# A nanobody against a Streptomyces MDMPI C-terminal domain-containing protein

The target is an MDMPI C-terminal domain-containing protein from an unclassified Streptomyces, possibly just one domain of it.

Target sequence: MALPAPWPHEPARIGLHAAEGESWVLDLTASGSRVLDGRPETATGLHGPASDLLLTLHGRLSADSLRIQGDRAVLENLLSWPHLD

Starting nanobody: QVQLVESGGGVVQPGRSLRLSCAASGSLSSFNSIGWYRQAPGKQRELVASILIYLDLKNYADSVKGRFTISRDNSKNTMYLQMNSLKPEDTAVYYCYATRSRRGSLSDVTYIDYWGQGTQVTVSS

Co-folded model of the target and the binder:
């Protein structure tokens, strides 16, 4: 069974909050990473237009236009994850 | 260096289905994202569906939600677009794409897009 690469940092939850109203939570752990549909409170998050959030996650846009909530280092870990190896 | 080749386009009646395939010359896991765009005559190219590879997070244009499904088979380095309940307004050239990026910081990102040659989908009676 092919699984996503394990999250190589301390477990984290990162909120993604679209200006249009939708929210998601990324639940990042060494045993698996998943997207949660609910809106649990998170200490770390990104806020902005949905298109900007999408483009940022896909590596096509810098995070300059987004509002950063909480620990910037956690976000740097997330957004650089595809390039750690 | 990276090649993407679409197949599966054609002419179908409204309400029918088609499945598009996009074979990559390299591993799909080496990309940040993959997906499909389409372009109708006289219109701008628009995003149809995408996958953020590391999270397997899928996104769809509102016009196709509930009708189209994006998927992938990593063992064959191929992604798919299942198109159900096709409408005349789905008529377009469909392009697969892939993005590879490098990020040095939250502010510093560069990326390269790779595009297929396109496959025509025509929905008409």

Numbering runs sequentially along each chain, without an antibody scheme. Residues belong to the nanobody unless marked as the target's. All structures and effects here come from modelling, and none has been checked by experiment.

In the starting design, CDR2 lies against a hydrophobic patch that includes target Leu26, Val35, Leu57 and Trp81. Ser33 of CDR1 hydrogen-bonds to target His58. CDR3 follows the target's loop from Gly59 to Asp64, with Asp113 forming a salt bridge to target Arg60 and Leu106 reaching a neighbouring helix. This design is the first running best.

## The CDR2 and CDR3 surfaces

Arg103→Ser is predicted to be damaging. Arginine hydrogen-bonds to the backbone of target Thr56 and Leu61 and rests against target Leu79. Serine is probably too short to span this site, though the variant has no reliable pose to confirm that.

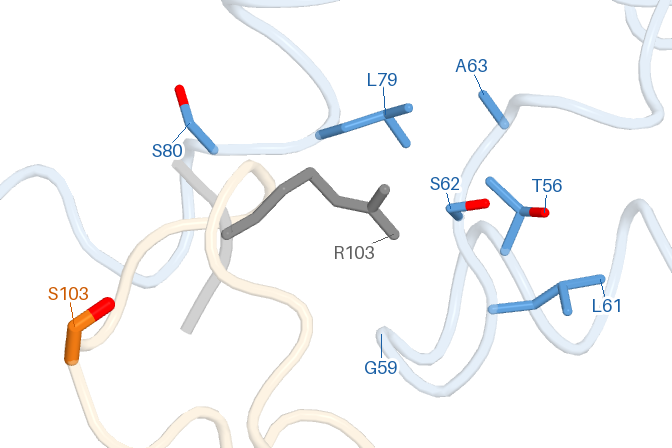
Arg103→Ser overlaid on the earlier pose near target Thr56, Leu61 and Leu79, with the old side chain gray, the new one orange and target residues blue. In every panel, a dashed line is a polar contact in that particular model; some don't hold up in repeat predictions, and the text doesn't count them.

Leu57→Asn with Ser101→Lys is predicted to destabilize the complex. Leu57 contacts target Val35, while Ser101 sits against target Gly59 and makes a backbone hydrogen bond to target His83. Lost hydrophobic contact or crowding by lysine could be responsible, but the new pose is uncertain.

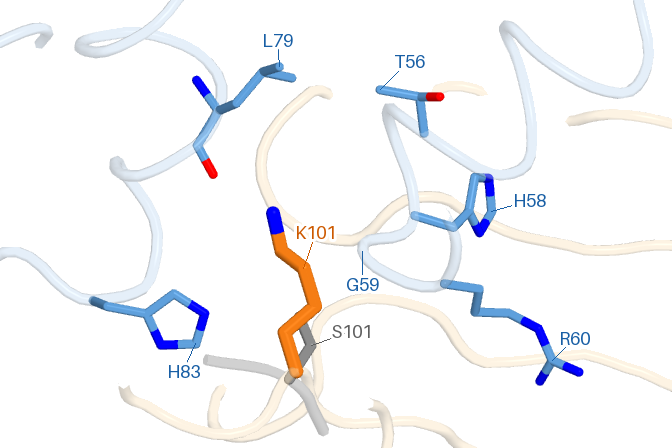
Ser101→Lys overlaid on the earlier pose beside target Gly59 and His83.

The variant with Tyr54→His and Arg102→Gly is expected to be a weaker binder. Tyr54 lies against target Pro82, and Arg102 only grazes target His83. Histidine offers less nonpolar surface and glycine may loosen CDR3, but no dependable pose emerges to test either idea.

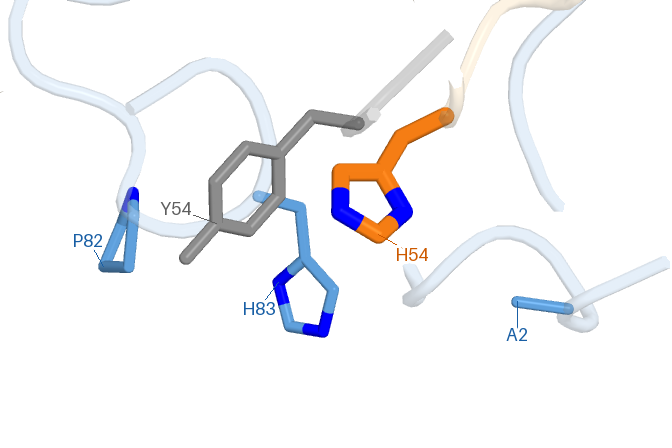
Tyr54→His near target Ala2, Pro82 and His83.

Pairing Tyr54→His with Ser107→Thr is also predicted to be damaging. Ser107 hydrogen-bonds to target Asp64, which threonine could in principle do too. The pose is again unresolved. Suspicion falls on the shared histidine, although it is never tried alone.

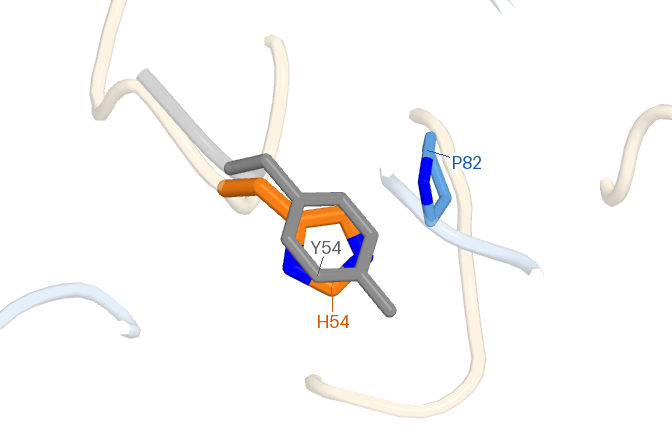
Tyr54→His overlaid on the earlier pose beside target Pro82.

Tyr54→Ile together with Thr99→His is predicted to stabilize the complex. The pose shifts, and position 54 trades target Pro82 for target Leu3, Leu26, Leu57 and Trp81, a natural setting for an aliphatic side chain. His99 keeps threonine's hydrogen bond to target Arg60 and adds one to the backbone of target His58. Asn32 also engages target Leu57 and His58, while Tyr111 leaves target Arg60. Either replacement may drive the gain, and both enter the running best.

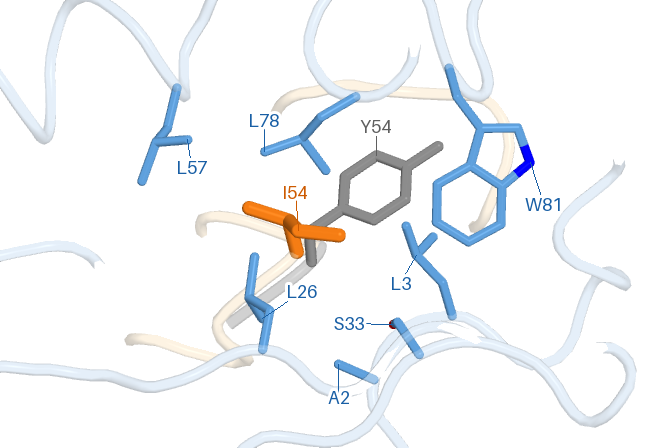
Tyr54→Ile among target Leu3, Leu26, Leu57 and Trp81, with the old binder overlaid on the new pose.

Arg103→Trp is predicted to be advantageous. Arginine's hydrogen bonds give way to broad contact with target Thr56, Gly59, Ser62, Leu79 and Ser80, plus a hydrogen bond to the backbone of target Leu79. Tyr111 returns to target Arg60, and Asn32 loses its bond to target Leu57. Taken with the serine result, this suggests that filling the site matters more than positive charge. Trp103 is carried forward.

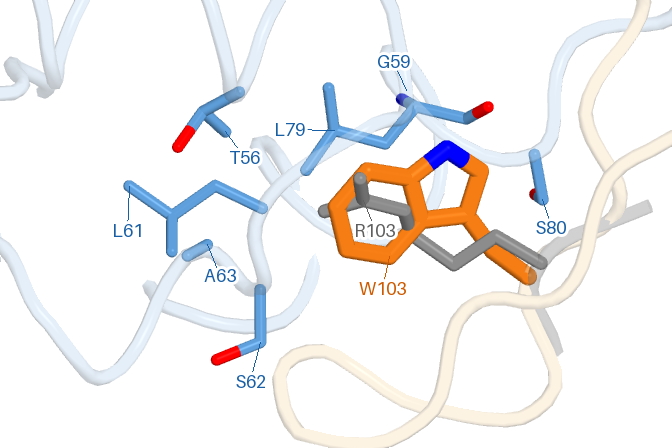
Arg103→Trp among target Thr56, Gly59, Ser62, Leu79 and Ser80.

## CDR1 near target His58 and His83

Ser29→Gln with Asn32→Leu is predicted to destabilize the complex severely. Ser29 merely brushes target Leu3, Pro4 and His83, while Asn32 contacts target His58. Leucine removes an amide able to bond with the nearby target backbone, but without a trustworthy pose this explanation is tentative.

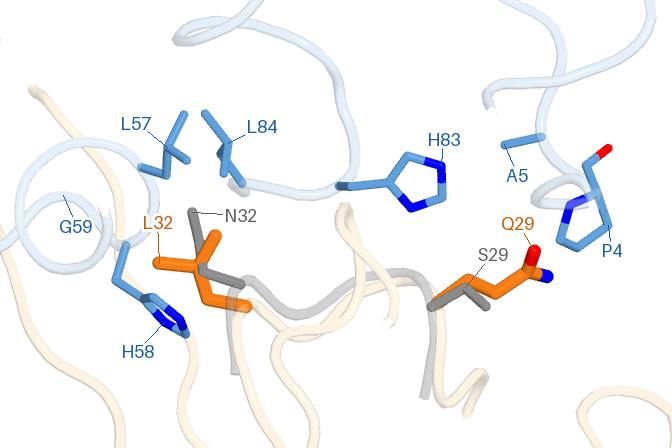
Asn32→Leu and Ser29→Gln near target Pro4, Leu57, His58 and His83.

Combining Phe31→Tyr and Asn32→Tyr is expected to give a much weaker binder. Phe31 has only marginal contact with target His83, and a ring at position 32 may be too large beside target His58. The model cannot place this variant with confidence. Both variants lacking Asn32 fare badly, though each carries a second replacement.

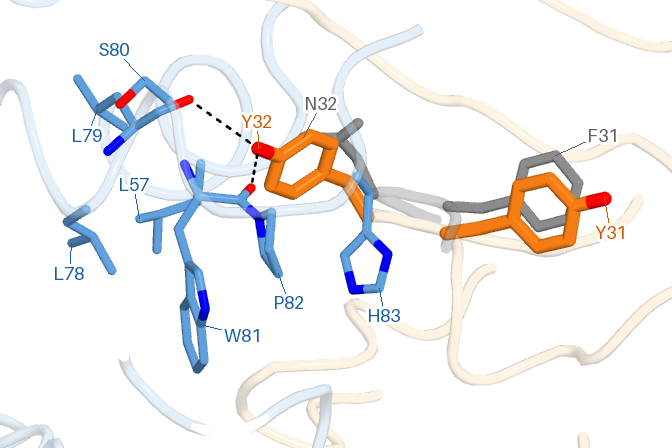
Asn32→Tyr and Phe31→Tyr near target Leu57, Trp81 and His83.

## The hydrophobic patch and the target's His58–Arg60 stretch

Leu55→Trp with Asp113→Tyr is predicted to be highly damaging. Leu55 nestles against target Trp24 and Leu26, where an indole may not fit, and tyrosine cannot reproduce the salt bridge from Asp113 to target Arg60. The pose is unreliable, and the two effects cannot be separated.

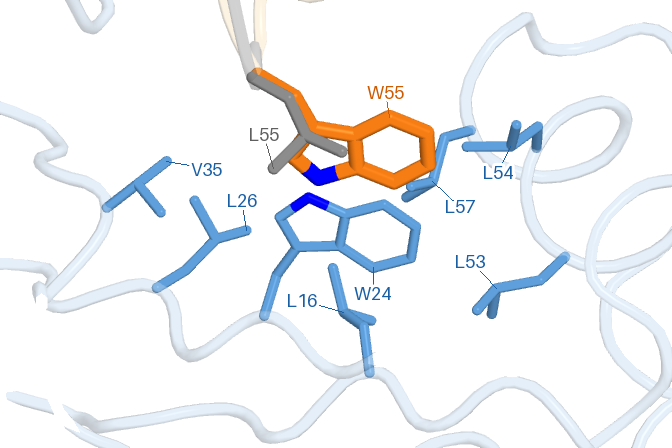
Leu55→Trp overlaid on the earlier pose near target Leu16, Trp24, Leu26 and Val35.

For Ser33→Tyr with Ser101→Val, the prediction is strong destabilization. Tyr33 still touches target His58 but lacks serine's hydrogen bond, and Val101 stays against target Gly59. CDR2 gains hydrophobic contacts, yet Ser27 and Ser30 lose their hydrogen bonds to target Asp85 and His83. The added bulk may be displacing CDR1.

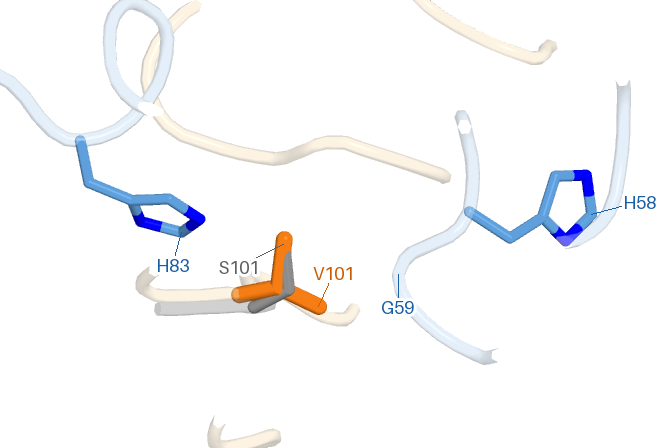
Ser101→Val beside target His58, Gly59 and His83.

A much weaker binder is expected from Leu52→Ile with Tyr111→Leu. Position 52 keeps target His58 but exchanges target Leu57 for Leu54, and position 111 moves from target Arg60 to Gly59. Losing an aromatic ring beside that arginine could be costly. The same CDR1 hydrogen bonds disappear, and new ones from Asn32 and Tyr97 apparently do not compensate.

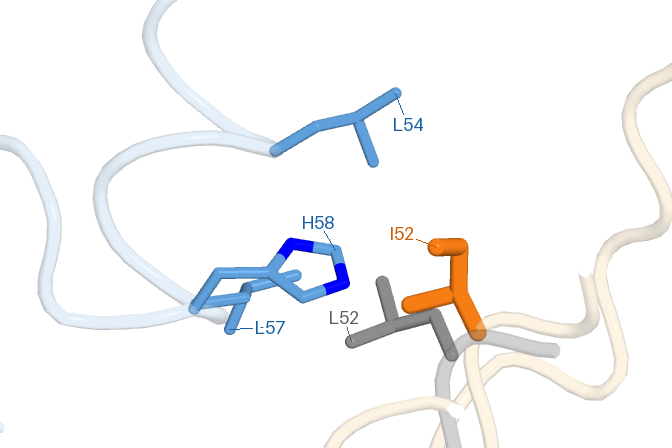
Leu52→Ile near target Leu54, Leu57 and His58.

## Position 30 and the target's termini

Ser30→His is predicted to be tolerated, with no clear change. Histidine keeps the contact with target Leu84 but loses the backbone hydrogen bond to target His83. Ser27 releases target Asp85, while Asn32 regains the backbone of target Leu57, perhaps balancing the losses. Ser30 stays in the running best.

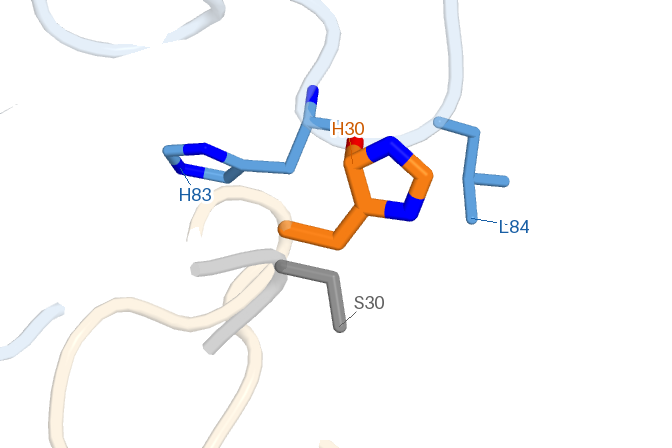
Ser30→His beside target His83 and Leu84.

Ser30→Tyr is likewise predicted to be neutral and is not kept. The ring only skims target Pro82, His83 and Leu84. The hydrogen bonds from positions 27 and 30 vanish, and Ser29 gains contact with target Leu3. Those bonds therefore seem dispensable.

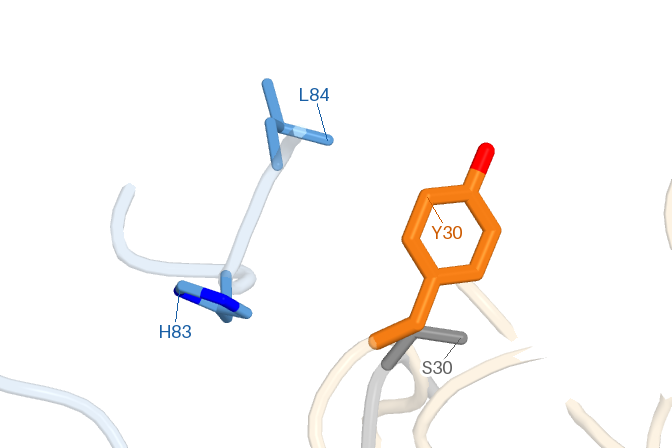
Ser30→Tyr beside target His83 and Leu84.

With Ser30→Met and Ile53→Leu, the design is expected to be a stronger binder. Met30 retains a backbone hydrogen bond to target His83 but no longer rests on target Leu84, and Leu53 touches target Leu3 more lightly than isoleucine does. Ser27 again releases target Asp85. The gain may be indirect, since Asn32 now hydrogen-bonds to both target His83 and the backbone of target Leu57. Neither replacement is tested alone, and both join the running best.

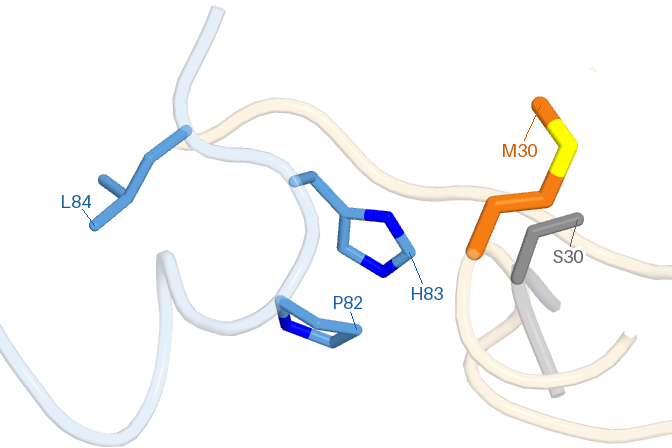
Ser30→Met near target Pro82, His83 and Leu84.

## CDR3 against target Gly59 and Arg60

Ser101→Asn is predicted to be severely damaging. Asparagine stays against target Gly59 and gains a hydrogen bond to the backbone of target Leu57. However, Asn32 loses its own bond there and its contact with target His58, and Met30 releases target His83. The larger side chain seems to compete with Asn32, so an added hydrogen bond can come at a net cost.

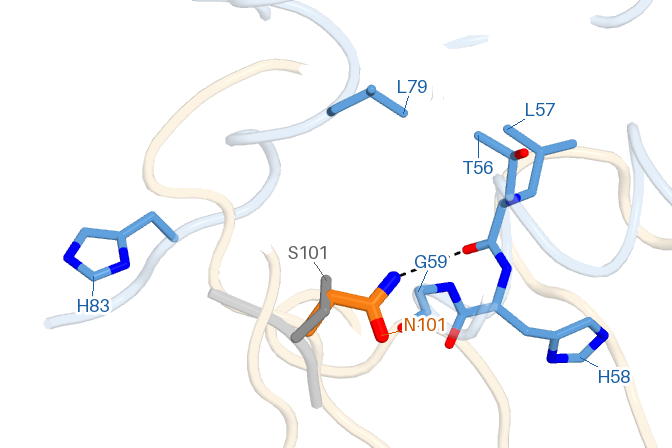
Ser101→Asn near target Leu57, His58, Gly59 and His83.

His99→Thr with Ser101→Thr is predicted to destabilize the complex greatly. His99 hydrogen-bonds to target Arg60 and the backbone of target His58 and Gly59, whereas Thr99 hardly reaches target Arg60. Thr101 makes only glancing contact with target His58 and Gly59. Met30 and Asn32 also lose target His83. A new bond from Tyr111 to target Arg60 seems too little to replace this network.

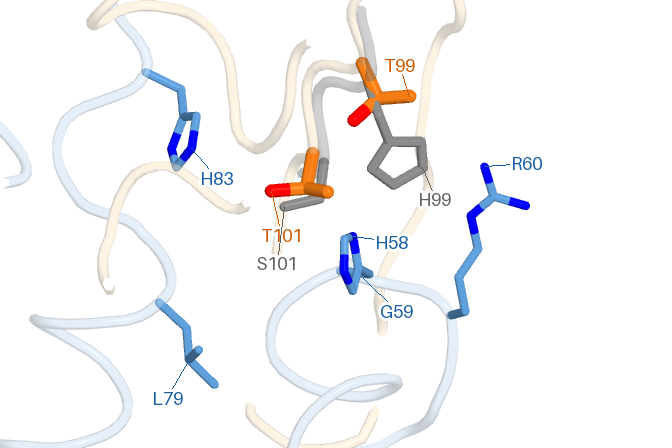
His99→Thr and Ser101→Thr near target His58, Gly59, Arg60 and His83.

## The final design and the target's preferences

The best design overall carries Ser30→Met, Ile53→Leu, Tyr54→Ile, Thr99→His and Arg103→Trp. It has a confidently modelled interface and is expected to be a much stronger binder than the start.

Final sequence: QVQLVESGGGVVQPGRSLRLSCAASGSLSMFNSIGWYRQAPGKQRELVASILLILDLKNYADSVKGRFTISRDNSKNTMYLQMNSLKPEDTAVYYCYAHRSRWGSLSDVTYIDYWGQGTQVTVSS

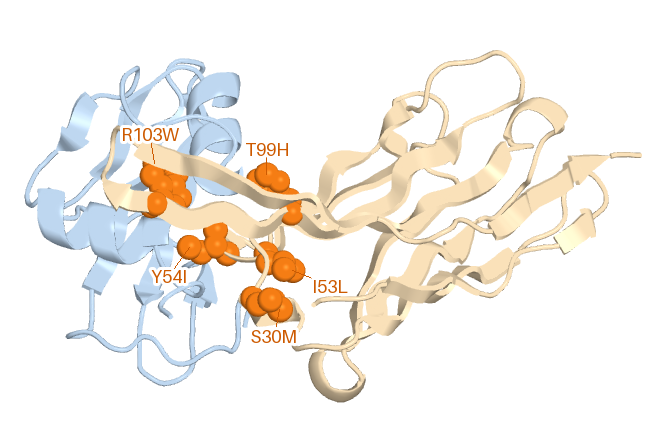
The final complex, with the target pale blue, the binder pale orange and side chains that differ from the start as orange spheres.

The predictions favor aliphatic CDR2 side chains, Leu52, Ile54 and Leu55, against the hydrophobic patch around target Leu26 and Leu57. At position 103 they favor a large ring between target Thr56 and Leu79, the only gain traced to a single replacement. Around target His58 and Gly59, they favor compact polar residues: Asn32, Ser33 and Ser101. Target Arg60 is best served by hydrogen-bonding His99, aromatic Tyr111 and acidic Asp113. Leu106, Ser107 and Val109 extend the interface, although their individual importance is untested, and position 30 accepts varied side chains.

The predictions argue against a small residue at 103 and against enlarging Ser101, which accompanies a loss every time. On the less certain evidence of paired replacements, they also discourage histidine at 54, added bulk at 33 or 55, replacing Asn32, and removing the partners of target Arg60.